Interviewer: The target is 4-hydroxy-4-methyl-2-oxoglutarate aldolase from Rhodobacterales: MTLPPQPDIVTADLYDLHHETVAVIDLPLRAFGGLRSFFGPCQTLQVHRDHTPVLAQLDQAGDGRVLVVDAGGITDTGVMGDRLAERGVRNGWRGVVIRGAIRDSRGIAALPLGVMALSATPRRGWTPQPSQAGTALTLGGAAVLPGHWIYADCDGVIVSPHALA

The starting design is a 67-residue minibinder: QSLADQYIDSFVNLYKKYGKDKAESALKNFLLALAVDDDFDDADFEDYDDFEEAERDFYERFEERIQ

Here is the predicted structure of the unmutated complex.
């Protein structure tokens, strides 16, 4: 249930040290979660206006991973609310990065979970649609593959093919 | 048309457009949400005695429709 605490990281410092290796996710992501910074190896997921594939991933053992969700940049429908995010915490997920929208931002901000997303909306995504986990994503020009390392803070998100020292 | 009927129609449409694997994955994800997601409105699903009954009914009706 409880993940060990992580050291604080600063993405700008990591970028300065590793800029030839890392990629920046060039999206206007905002921090919604209760962690000031977070990092871990990732799992990828593609969804479209449907929260249920996000639930299916967060219901699995997280093992300190970050779930990276490509929701198509759609911001009029949220794909994760605070109860789903809380399930991610219980299952050992470190954070979630979403090219899309969340719901229940007040509740999400109270959780020990990193959450980066484009925006918040009250509308829930419940319409059944195709989804795919474990696929390569392109977010803001950055390639994101399962097992790549995500590093995030209030300045944004960087991706590395390997854990950074 | 009941909410359950609308969801079954949606899964059948996914089958027709994207194939069985995509539709079954979506159905599995929906059933997990029905079982565990407190934000999910289940008013039209209260006719089922329990989740296992709902799961059986949804899979049976889906399989019948895609034959």

How does it sit?

Designer: Every structure and outcome here is computed, not measured. On the binder's first helix, Tyr7, Ser10, Phe11, Leu14 and Tyr18 line the target's loop from Trp126 to Pro130. On its second, Lys22 hydrogen-bonds to the target's Ser131 backbone, while Asn29, Leu32, Ala33 and Val36 cover a helical patch around Thr52 and Leu55. The binder's Asp38, in the following loop, forms a salt bridge with the target's Arg83.

Interviewer: Substitutions are always the binder's, and their contact partners the target's. Does Tyr18Ile + Asn29Leu, changing residues that touch Pro130 and Thr52, strengthen, weaken or preserve binding?

Designer: It weakens it greatly, by this estimate. No reliable pose emerges, so contacts cannot explain why.

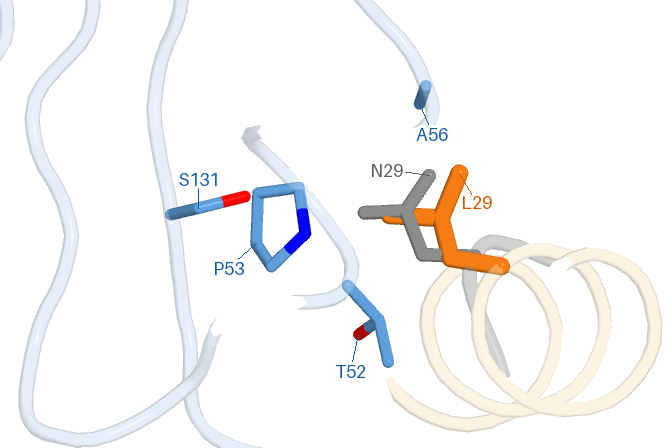
Asn29Leu near Thr52 and Pro53, with the old side chain gray, the new one orange and target residues blue. Only one of the repeated predictions is pictured each time, with dashes for its possible hydrogen bonds; the text follows the consensus of the predictions, so the two can differ.

Interviewer: Ala33 rests on Thr52, and Asp38 pairs with Arg83. What happens with Ala33Val + Asp38Ser?

Designer: Binding probably deteriorates. Valine touches His51, Thr52 and Leu55, and serine hydrogen-bonds to Arg83. The added bulk may shift the binder, since its Tyr7 leaves Pro128.

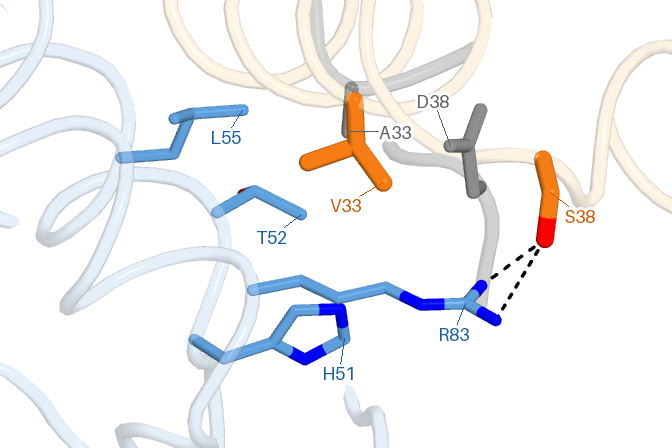
Ala33Val + Asp38Ser with the target's His51, Thr52, Leu55 and Arg83.

Interviewer: Phe30 only grazes Thr52, where Ala33 sits. Which binds more tightly, Phe30Trp + Ala33Gly or the current lead?

Designer: The lead, as predicted here. Tryptophan reaches Trp126, but glycine hardly meets the target, and Tyr7 again loses Pro128. Glycine may also loosen the helix.

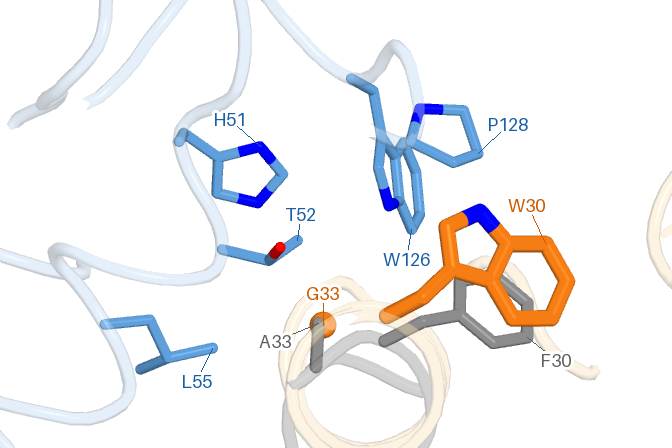
Phe30Trp + Ala33Gly with the target's Thr52, Leu55 and Trp126.

Interviewer: Lys22 bonds to Ser131, Leu32 covers Leu55, Ala56 and Asp59, and loop residue Phe40 brushes Trp126. Where does Lys22Arg + Leu32Phe + Phe40Tyr stand?

Designer: About level in predicted binding, so the starting design stays. Arginine loses the hydrogen bond and phenylalanine loses Ala56, while tyrosine settles against Trp126. These may cancel out.

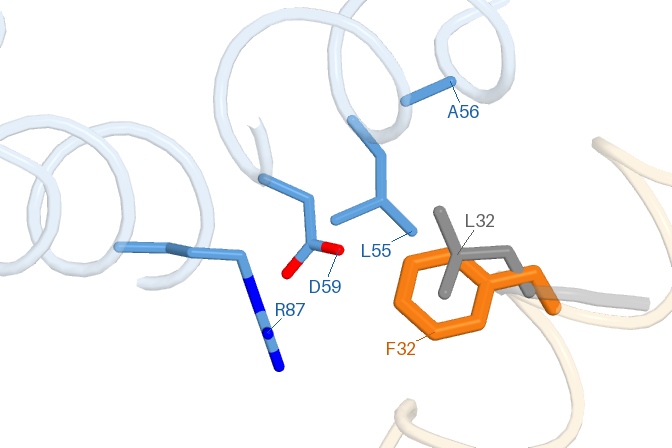
Leu32Phe with the target's Leu55, Ala56 and Asp59.

Interviewer: Leu14 spans Pro128 to Pro130, Asn29 meets Thr52, and Phe30 skims it. What is your estimate for Leu14Thr + Asn29Trp + Phe30His?

Designer: Much weaker predicted binding, with no dependable pose. Lost hydrophobic packing or crowding by tryptophan could contribute.

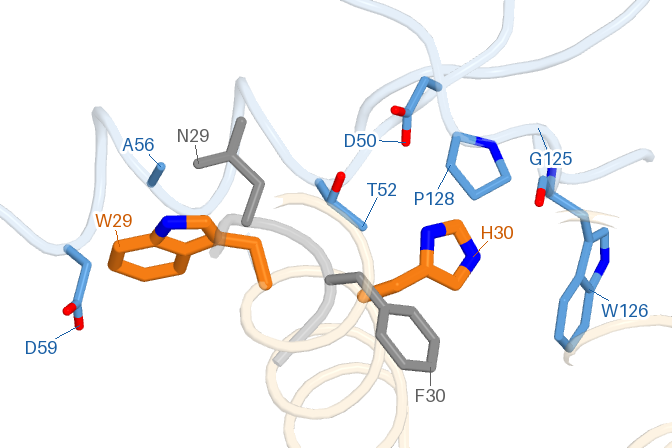
Asn29Trp + Phe30His with the target's Thr52, Ala56 and Trp126.

Interviewer: What happens when Tyr18Lys + Asn29Asp puts charges at the Pro130 and Thr52 contacts?

Designer: Binding probably deteriorates sharply. The binder cannot be placed with confidence, so the cost of burying charge is only a possible explanation.

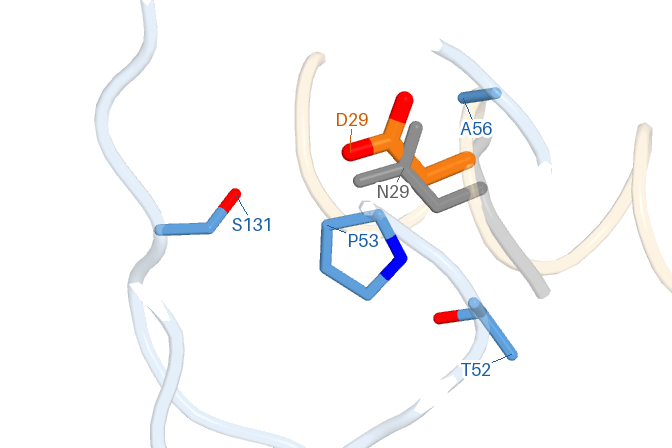
Asn29Asp with the target's Thr52, Pro53 and Ala56.

Interviewer: In the binder's loop, Asp37 grazes His51 and Asp38 pairs with Arg83. Does Asp37Leu + Asp38Pro or the current lead bind more tightly?

Designer: The variant is predicted to, and becomes the lead. Leucine nestles against Leu55 and Leu84, proline leans on Arg83, and Tyr7 gains a hydrogen bond to Trp126's backbone. Hydrophobic burial and a stiffer loop may outweigh the lost salt bridge, though neither substitution is tested alone.

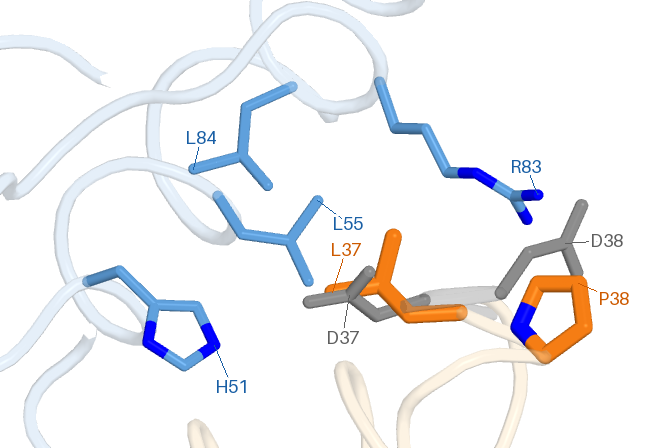
Asp37Leu + Asp38Pro with the target's Leu55, Arg83 and Leu84.

Interviewer: Asn29 now touches Thr52 and Pro53, Lys22 still bonds to Ser131, and Glu53, on the binder's third helix, has no lasting contact. Where does Lys22Ala + Asn29Asp + Glu53Asp stand?

Designer: Behind the current lead, by prediction. Ala22 only brushes Pro130, Asp29 keeps just Thr52, and Asp53 stays uninvolved. Tyr7 loses its hold on Trp126 and Pro128. New packing by the binder's Phe30 and Phe40 apparently cannot compensate.

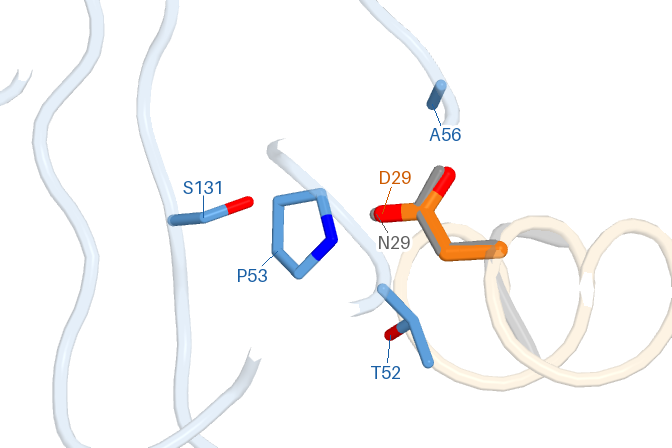
Asn29Asp with the target's Thr52, Pro53 and Ser131.

Interviewer: Val36 touches Leu55 and Arg87, and Asp39 forms a salt bridge with Arg124. Changing both along with the Thr52 and Pro53 contact, does Asn29Ser + Val36Met + Asp39Glu strengthen, weaken or preserve binding?

Designer: It weakens it greatly, by this estimate. Without a trustworthy pose, the cause remains open.

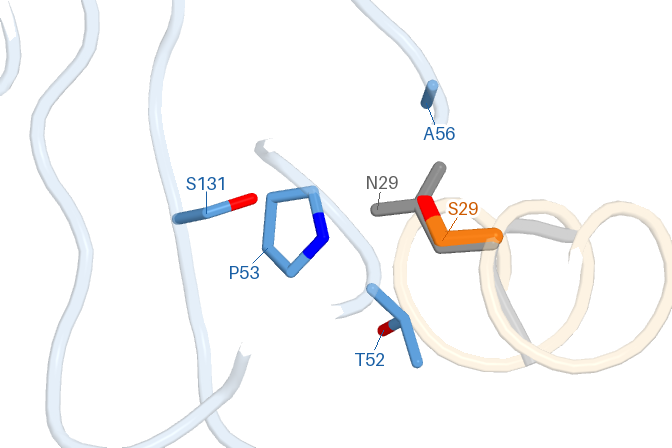
Asn29Ser, overlaid on the earlier design's pose, with the target's Thr52 and Pro53.

Interviewer: Leu14 now touches Pro128 and Gln129, Tyr18 rests on Pro130, and Tyr59, on the third helix, has no regular partner. What happens with Leu14Ile + Tyr18His + Tyr59Arg?

Designer: Binding probably improves, and all three carry forward. Isoleucine shifts to Gln129 and Pro130, histidine keeps a ring against Pro130, and arginine makes no consistent contact. The fit around Pro130 may be better, but Tyr7's hydrogen bond and Phe40's packing with Trp126 both disappear, so contacts explain this only partly.

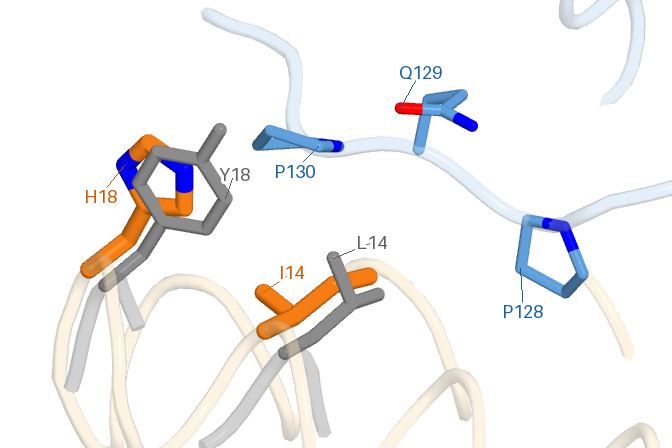
Leu14Ile + Tyr18His with the target's Pro128, Gln129 and Pro130.

Interviewer: Lys22 now touches Pro130 and hydrogen-bonds to Ser131 and Gln132. Asn29 meets Thr52 and Pro53, and Pro38 meets Arg83. Which binds more tightly, Lys22Glu + Asn29Ser + Pro38Asp or the current lead?

Designer: The lead, by a wide predicted margin. Glutamate loses the hydrogen bonds, serine loses Pro53, and aspartate scarcely reaches Arg83. Leu37 trades Leu55 for His51, suggesting that the binder's seating changes.

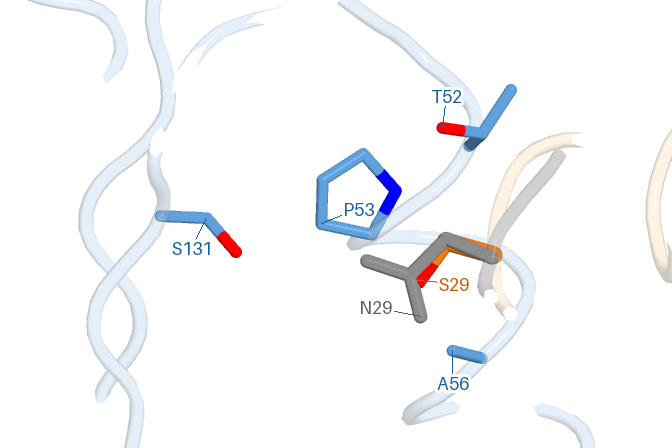
Asn29Ser with the target's Thr52, Pro53 and Ala56.

Interviewer: With Asn29 on Thr52 and Pro53, and Phe30 skimming Thr52, where does Asn29Thr + Phe30Thr stand?

Designer: Far behind in predicted binding. Yet Thr29 adds a hydrogen bond to Thr52 and reaches Ala56, while Thr30 touches Pro128, so contacts do not explain the loss. Adjacent beta-branched residues may strain the helix, or the fold may need phenylalanine.

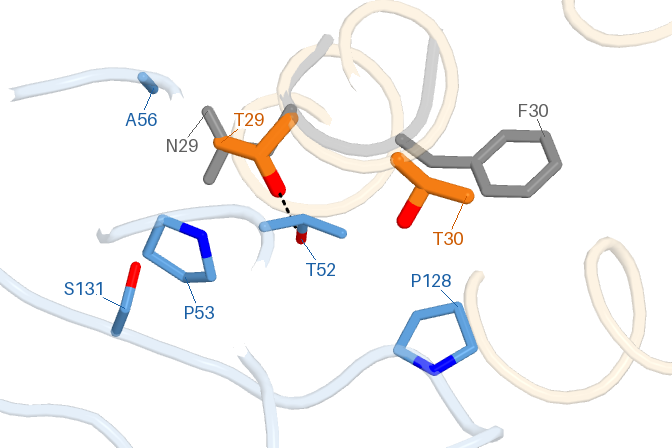
Asn29Thr + Phe30Thr with the target's Thr52, Ala56 and Pro128.

Interviewer: Tyr7 and Phe11 both lie against Pro128. What is your estimate for Tyr7Asp + Phe11Leu + Asn29Val, which also alters the Thr52 and Pro53 contact?

Designer: Much weaker predicted binding, and no convincing pose. Aromatic rings pack well against proline, so removing both may contribute.

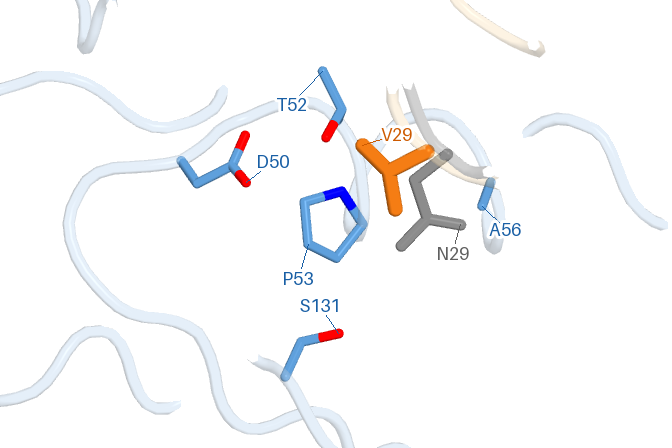
Asn29Val, overlaid on the earlier design's pose, with the target's Thr52 and Pro53.

Interviewer: Lys22 holds Pro130 through Gln132, Asn29 keeps its usual partners, and loop residue Asp47 has none. What happens with Lys22Ala + Asn29Asp + Asp47Glu?

Designer: Binding probably deteriorates. Asp29 retains Thr52 and Pro53, but neither Ala22 nor Glu47 holds the target. Losing lysine's reach or adding negative charge could be responsible.

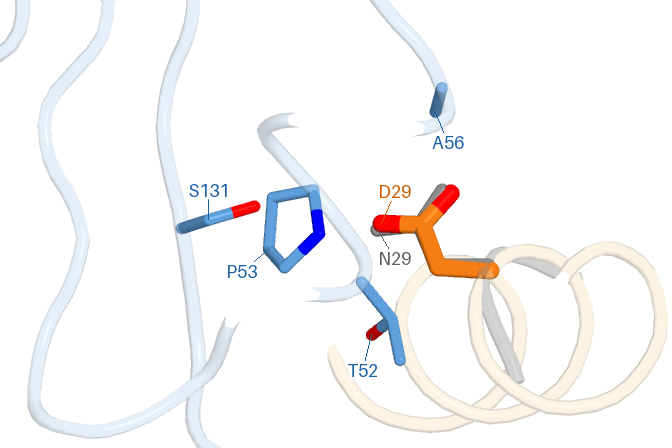
Asn29Asp beside the target's Thr52 and Pro53.

Interviewer: Ser10 touches Pro128, while Asp42 in the loop and Glu64 on the third helix lack stable contacts. Which binds more tightly, Ser10Thr + Asp42Pro + Glu64Arg or the current lead?

Designer: The variant, by prediction, and it takes over. Threonine stays on Pro128, and the other two remain unengaged. Tyr7 regains its bond to Trp126, Phe40 meets His51, and Lys22 now lies along Ser131 and Gln132 without hydrogen bonds. Threonine's extra methyl or a stiffer loop may improve the seating.

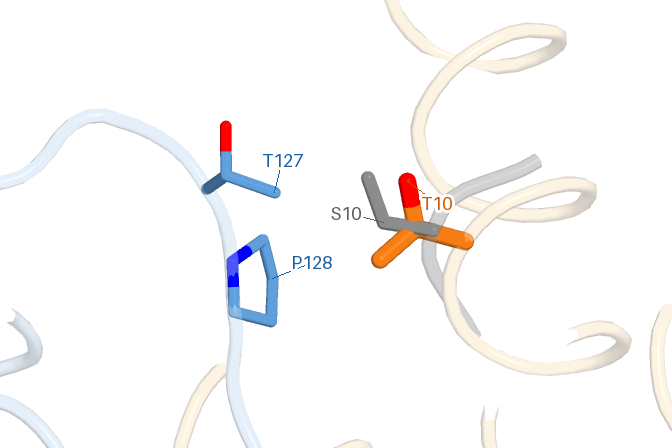
Ser10Thr with the target's Thr127 and Pro128.

Interviewer: Lys22 lies along Pro130 to Gln132, Asn29 on Thr52 and Pro53, and Pro38 on Arg83. Where does Lys22Ala + Asn29Asp + Pro38Asp stand?

Designer: Behind the current lead in predicted binding. Asp29 keeps both partners, but alanine lets go of the target's loop and Asp38 only grazes Arg83. Lost packing at both ends of the second helix is a plausible cause.

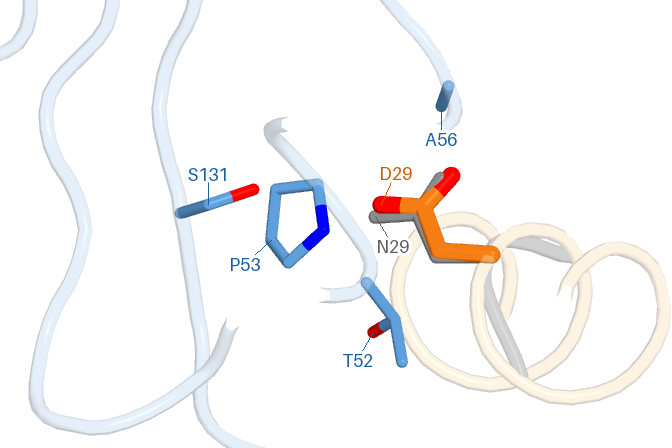
Asn29Asp near the target's Thr52, Pro53 and Ala56.

Interviewer: Which design is best overall?

Designer: The one carrying Ser10Thr + Leu14Ile + Tyr18His + Asp37Leu + Asp38Pro + Asp42Pro + Tyr59Arg + Glu64Arg. It is predicted to bind far better than the start, with a confidently modelled interface.

Its sequence is: QSLADQYIDTFVNIYKKHGKDKAESALKNFLLALAVLPDFDPADFEDYDDFEEAERDFRERFERRIQ

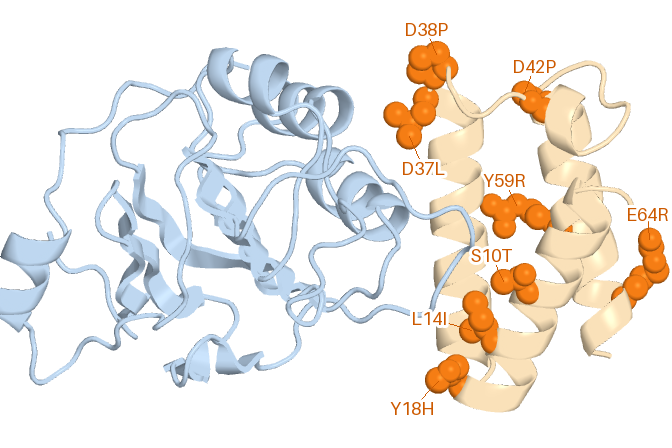
The final complex, with the target pale blue, the binder pale orange and side chains that differ from the start as orange spheres.

Interviewer: What does this target want from a binder?

Designer: Against the target's Trp126 to Gln132 loop, the predictions favor rings at binder positions 7, 11 and 18, threonine at 10, an aliphatic side chain at 14 and lysine's reach at 22. Against its helices, they favor Asn29 and a small Ala33 by Thr52, with hydrophobic Leu32, Val36 and Leu37 around Leu55. The binder's loop adds Pro38 on Arg83, an acidic Asp39 paired with Arg124, and an aromatic Phe40 on His51 and Arg124.

Every trial combines substitutions, so individual preferences are inferences. Still, every variant replacing Asn29 falls behind, as does each one replacing Ala33, restoring Asp38, or making Lys22 short or acidic. The predictions favor avoiding those changes, even when a replacement offers extra contacts.